# Minibinder variants against a DUF1127 domain-containing protein

A helical glutamine stood out on the target, a DUF1127 domain-containing protein from Rhodobacterales: it both hydrogen-bonded to the starting binder's backbone and lay against one of its loops. The binder, a 94-residue minibinder, met the largely helical site with three strands and nearby loops. All structures and outcomes here were model predictions, not experimental results.

Target sequence: MASITTNTTTRDTFFANLRASVADAFRSAVQMRQYRATVTQLSALSTRELDDLGIARCEIKSVSRTAVYGI

Starting binder sequence: SRIRDAALRELERQARHMGEGAQLFRFTVPDARGERLRVFILLLADPDTGRWHPIAADLSADDASLRERFERALAGQDFASLEAIADTVAAVLN

The two are predicted to dock like this:
């Protein structure tokens, strides 16, 4: 006798979790790209431009991390 | 308001040429006396939500209290649109 496994709730949850995991991976990639770009942009600013923003050159990575990741 | 419209025009103009990551937006607006006031805003756009995150903000003003209020109103905040940023700029500077 063949067992029919109809686990629609579990299957729906599986596909929902898979979609969320793909979305999270994409968001992480976008954030990493934005972080790198922000460090590059701030590093290219002159000392006067950084002064205008109140950012020390040694703070560039910390400021960029906080801006993109919130930490 | 005249300040709001000036800020929004410049924000929209510079956003059209915005690259990846945070960009320094630098423009002028009229102050309460009609003189030109320089505004500096480091802006990050969130591509997922379309929202805007000013990272740093300052003014070319001698009034330290005004500069502090301006920074507090913008830096670290979250805005739905450039219009909302322009509204905030005008609210602080009026």
């Amino acid at each position: 006798m063949a067992s029919i496994t109809t686990n629609t709730t579990t299957r729906d949850t599986f596909f929902a979790n898979l979609r969320a995991s793909v979305a999270d991976a994409f968001r992480s990639a976008v954030q990493m790209r934005q972080y790198r770009a922000t460090v590059t942009q701030l590093s290219a600013l002159s000392t006067r431009e950084l002064d205008d923003l109140g950012i020390a050159r040694c703070e560039i990575k910390s400021v960029s991390r906080t801006a993109v990741y919130g930490i | 308001s005249r300040i709001r419209d000036a800020a929004l025009r410049e924000l929209e103009r510079q956003a059209r040429h915005m690259g990846e990551g945070a960009q320094l937006f630098r423009f002028t607006v009229p102050d309460a006396r009609g003189e030109r006031l320089r505004v500096f805003i480091l802006l990050l756009a969130d591509p997922d939500t379309g929202r805007w995150h000013p990272i740093a903000a300052d003014l070319s003003a001698d009034d330290a209290s005004l500069r502090e209020r301006f920074e507090r109103a913008l830096a670290g905040q979250d805005f739905a649109s450039l219009e909302a940023i322009a509204d905030t700029v005008a609210a602080v500077l009026n």

Each step ranked a variant against the incumbent, the best design up to that point. All edits were to the binder.

Step 1. A22→Y replaced a loop alanine that rested on target T38 and hydrogen-bonded to it through the binder backbone. The sequence containing this edit was predicted to bind more loosely and was set aside. It could not be placed on the target with confidence, possibly because the ring needed more room than this close approach allowed.

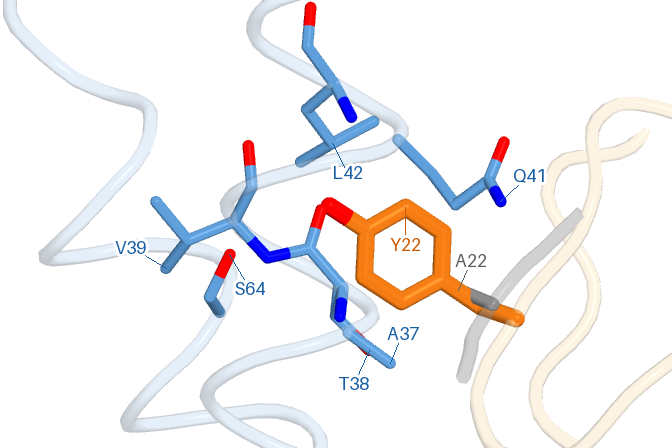
A22→Y laid onto the earlier pose near target T38, Q41 and L42, with the old side chain gray, the new one orange and target residues blue. In every panel, a dashed line is a polar contact in that particular model; a bond that most other predictions lack is treated as absent in the text.

Step 2. Q23→H changed a first-strand glutamine that only grazed target Q41. The modelled interface was about as good as the incumbent's, and the edit was not kept. Histidine grazed Q41 too, suggesting that this side chain contributed little, while binder L24 picked up a contact with target L45.

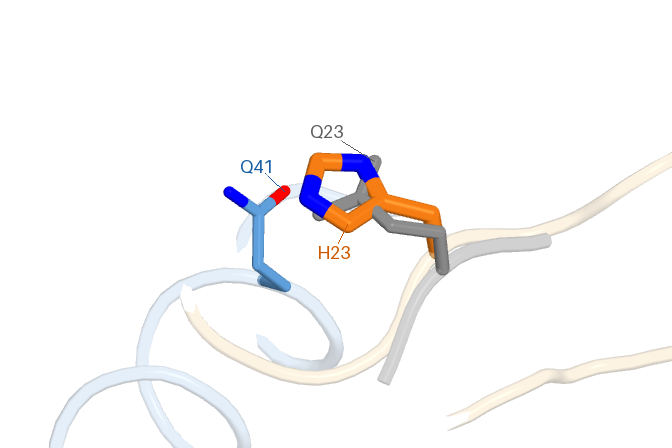
Q23→H beside target Q41.

Step 3. A22→P put proline in place of the alanine that packed and hydrogen-bonded against target T38. This form was predicted to perform worse than the incumbent and was dropped. No reliable pose emerged. Proline lacks an amide hydrogen and restricts the backbone, so it may, like tyrosine, have spoiled the loop's close fit.

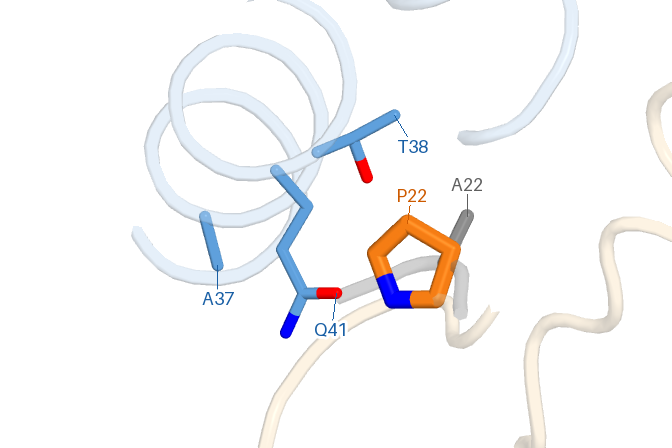
A22→P with target A37, T38 and Q41.

Step 4. Q23→N shortened the side chain that brushed target Q41. Predicted affinity was at parity, and the incumbent stayed. Asparagine remained at the fringe of Q41, and binder E20 gained packing against target A37. Position 23 seemed indifferent to these polar replacements.

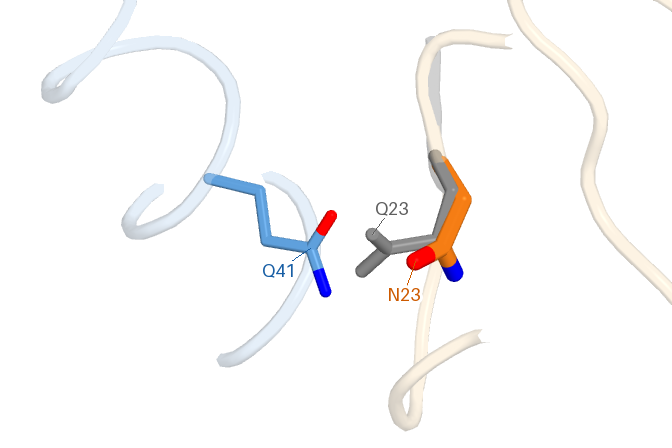
Q23→N beside target Q41.

Step 5. Q23→L/A45→F/D48→Q/I55→Y altered residues that had, respectively, skimmed target Q41, made a backbone hydrogen bond to target Q34, formed a salt bridge with target R27 and packed against target A67. With the incumbent as the baseline, the set lowered computed affinity and was discarded. The variant's placement was uncertain. Two added rings may have crowded the interface, or the lost charge may have mattered, but no edit could be singled out.

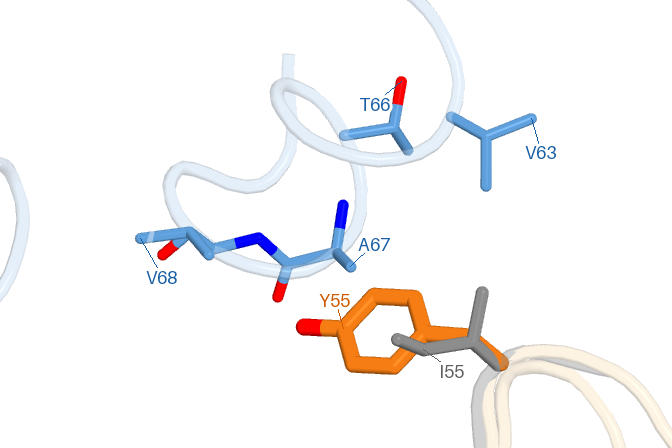
I55→Y laid onto the earlier pose near target V63, T66, A67 and V68.

Step 6. A45→R replaced the second-strand alanine whose backbone hydrogen-bonded to target Q34. The edit was predicted to stabilize binding, and the variant became the incumbent. Arginine kept that bond and added no contact, so the contacts did not explain the gain.

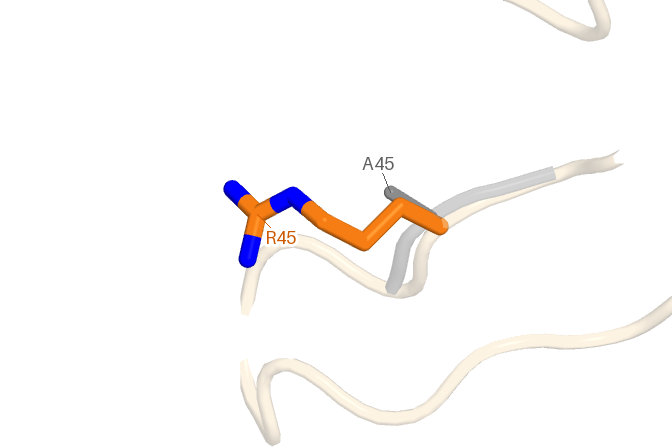
A45→R, with no target residue near enough to be drawn.

Step 7. F40→R exchanged a second-strand phenylalanine that lay against target D52. The resulting sequence was predicted to bind far more tightly and took over as incumbent, with R45 retained. Arginine packed against D52 and formed a salt bridge with it. Elsewhere, binder D48 regained its salt bridge to target R27, and binder D58 met target D52 despite their like charges. Packing was lost between binder L24 and target E49, and between binder L42 and target L53. A side chain with a polar end probably suited the D52 carboxylate better than a wholly nonpolar ring did.

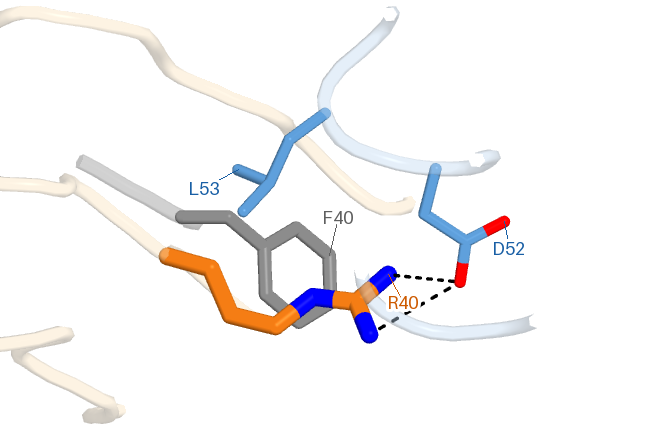
F40→R with target D52 and L53.

Step 8. D46→N/P47→E/D48→L/P54→A changed two loop residues, P47 against target Q34 and D48 paired with target R27, plus two strand residues without steady target contacts. The modelled interface improved on the incumbent's, and all four edits were carried forward. Binder E47 formed a salt bridge with target R33, packed against target Q34 and made a backbone hydrogen bond to it. Binder L48 lay across target R27, V30 and Q31, while N46 only brushed Q34 and A54 found no lasting partner. Covering the valine and the carbon stems of its neighbours may have been worth more than the old charge pair, although no edit was tested alone.

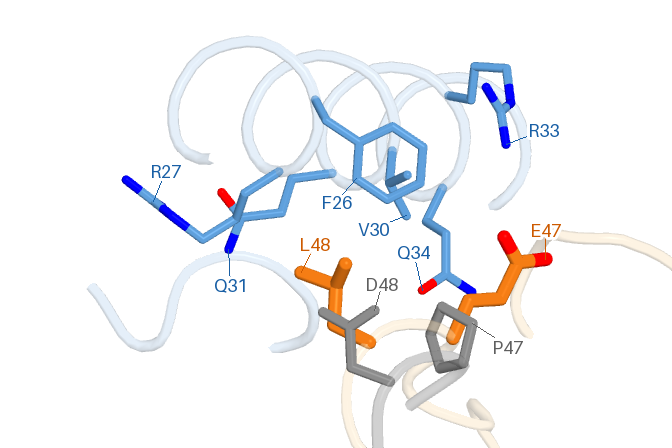
D48→L and P47→E with target R27, V30, Q31, R33 and Q34.

Step 9. A56→L enlarged a third-strand alanine that sat against target L53. The leucine form performed worse than the incumbent in the prediction and was not kept. It touched both L53 and I55 of the target, but the extra contact perhaps came at the cost of crowding a snug spot.

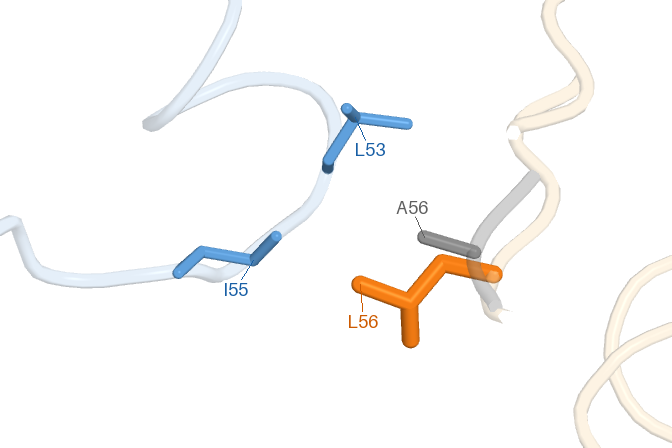
A56→L with target L53 and I55.

Step 10. R40→Y removed the arginine that packed against target D52 and paired with its charge. Predicted affinity came out about level, so the incumbent kept R40. Tyrosine made no steady target contact, which argued against an essential salt bridge. The gain in step 7 may have owed more to removing phenylalanine from beside the carboxylate.

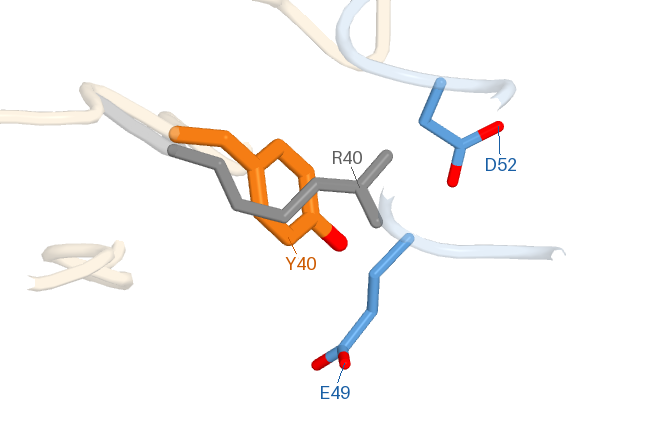
R40→Y with target E49 and D52.

Step 11. A56→P substituted proline for the alanine resting on target L53. Relative to the incumbent, it lowered expected affinity sharply and was rejected. Proline still touched L53; binder A22 gained a backbone hydrogen bond to target Q41, and binder L24 lost contact with target L45. Proline fits poorly in strands and may have distorted the sheet.

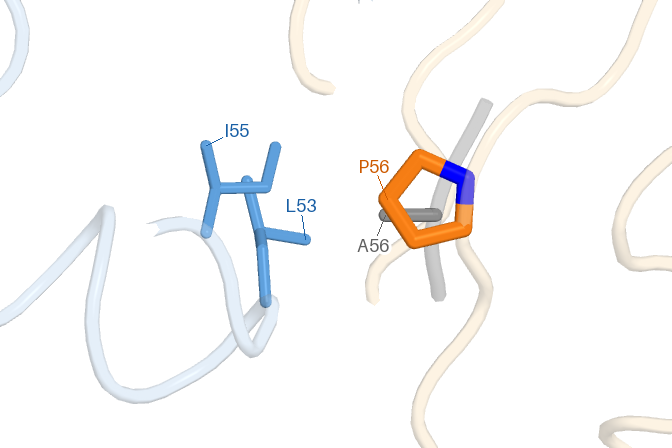
A56→P with target L53 and I55.

Step 12. A22→I/R45→E/E47→S/A56→S changed the binder's partners for target T38 (A22), Q34 (R45 and E47), R33 (E47) and L53 (A56). The combination was computed to destabilize binding, and the incumbent stood. Binder I22 engaged target Q41 and L42 instead of T38. E45 and S47 hydrogen-bonded to Q34, but position 47 lost its salt bridge. Binder S56, R40 and N46 gained hydrogen bonds to the target backbone at L53, D52 and V68, respectively. Meanwhile, binder L24 left target L45 and L53, and binder R26 lost its salt bridge to target E49. The new hydrogen bonds apparently did not repay the lost packing and charge pairs.

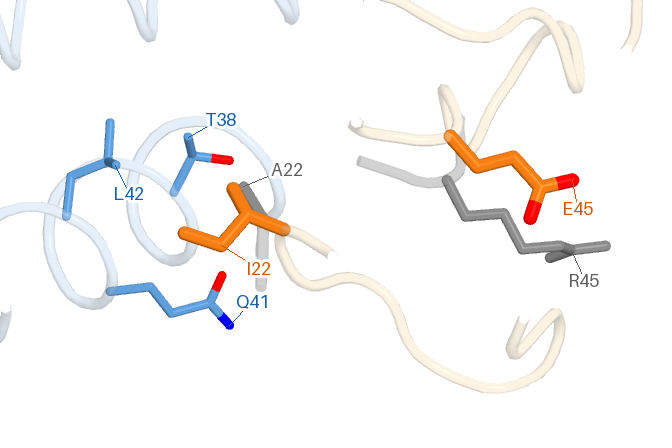
A22→I and R45→E with target T38, Q41 and L42.

Step 13. R26→K swapped the first-strand arginine that formed a salt bridge with target E49. The sequence containing lysine was predicted to bind with much the same tightness and was not adopted. Lysine kept the bridge, suggesting that either positive side chain would serve. Binder R40 lost its contacts with target D52, another sign that they were dispensable.

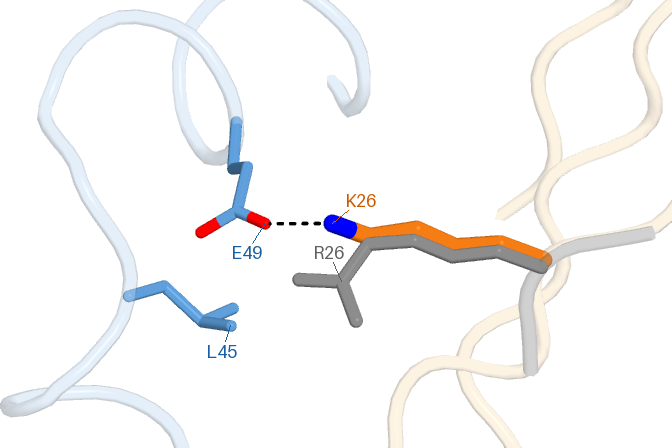
R26→K with target L45 and E49.

Step 14. H53→M replaced a third-strand histidine that leaned on target A67. The computed interface was roughly equal to the incumbent's, so histidine stayed. Methionine made the same contact, which seemingly did not require a ring.

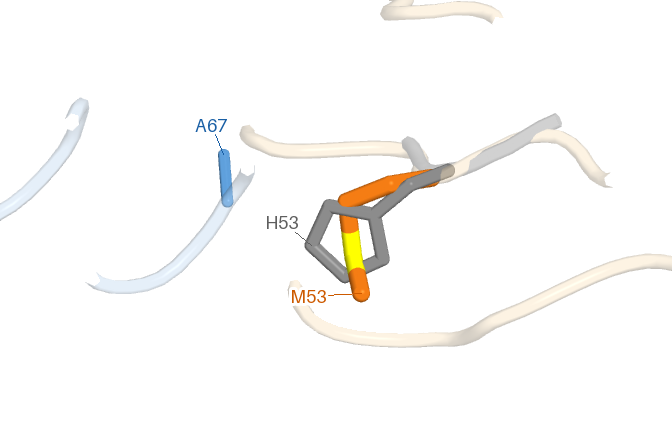
H53→M beside target A67.

Step 15. D5→E/L44→S/E47→P/L48→D altered a helix residue with no steady target contact, the strand leucine on target A67 and V68, and the loop pair spanning target R27, V30, Q31, R33 and Q34. This form was predicted to perform far worse than the incumbent and was dropped. Binder S44 scarcely reached A67, while P47 and D48 resumed their starting contacts with Q34 and R27. Binder E20 lost a backbone hydrogen bond to target Q34, and binder L24 left target L45. Losing the nonpolar cover of two leucines was a plausible cause, though the edits were not separated.

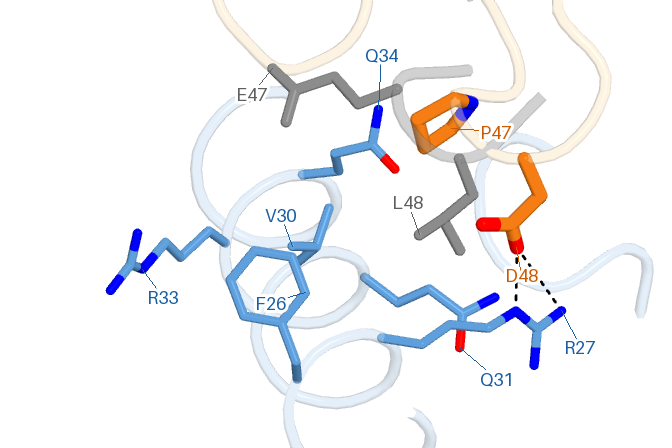
L48→D and E47→P with target R27, V30, Q31, R33 and Q34.

Step 16. G21→N/L24→N/L44→S/I55→Q changed a loop glycine that skimmed target Q34, A37 and T38, along with the residues covering target L45 and L53 (binder L24), A67 and V68 (binder L44), and A67 (binder I55). The variant showed a large loss of predicted affinity and was discarded. No dependable pose was found. Putting polar residues on all three strands probably dismantled the hydrophobic face, and the loop may also have missed glycine's flexibility.

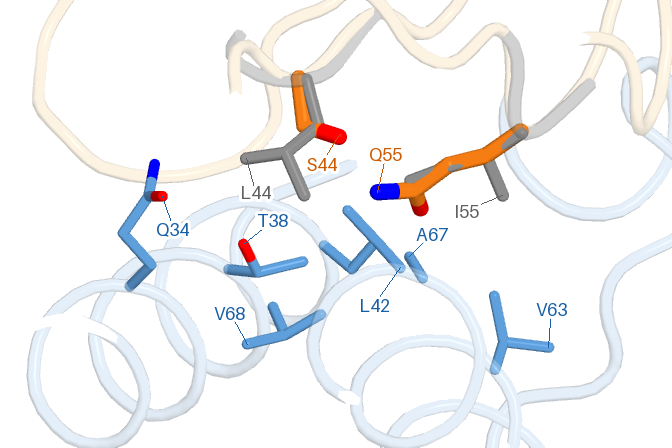
L44→S and I55→Q laid onto the earlier pose near target Q34, T38, L42, V63, A67 and V68.

The best design overall was the incumbent from step 8, which carried F40→R/A45→R/D46→N/P47→E/D48→L/P54→A. It ranked far above the start, and its interface was predicted with confidence.

Final binder sequence: SRIRDAALRELERQARHMGEGAQLFRFTVPDARGERLRVRILLLRNELTGRWHAIAADLSADDASLRERFERALAGQDFASLEAIADTVAAVLN

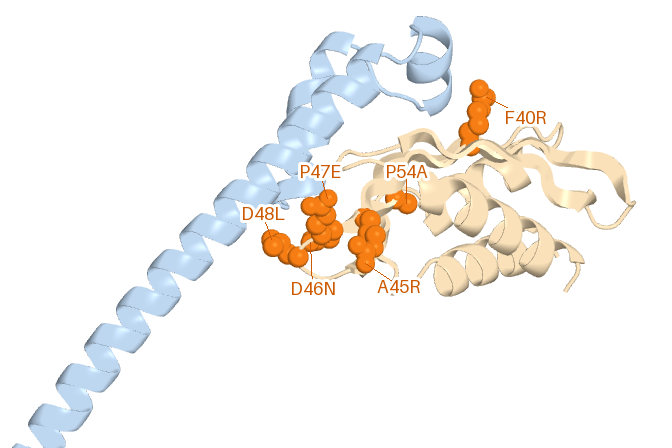
The final complex, with the target pale blue, the binder pale orange and side chains that differ from the start as orange spheres.

## What the target wanted from a binder

The predictions favored a nonpolar sheet face, with binder L24 on target L45 and L53, binder L42 on target L42, binder L44 on target A67 and V68, and binder I55 on A67. Histidine or methionine served at binder position 53. Alanine fared best at binder positions 22 and 56, close against target T38 and L53.

Around that face, they favored backbone hydrogen bonds to target Q34 from binder positions 20, 45 and 47, with arginine preferred to alanine at 45. The best design also set glutamates at 20 and 47 against target R33, a leucine at 48 over target V30, and a positive residue at 26 against target E49. At binder position 40, near target D52, arginine far outranked phenylalanine, and tyrosine matched arginine.

The predictions disfavored proline or added bulk at binder positions 22 and 56, the set that put aromatic rings at 45 and 55, and sets that made the nonpolar contacts polar. Extra contacts or hydrogen bonds alone did not assure better predicted binding.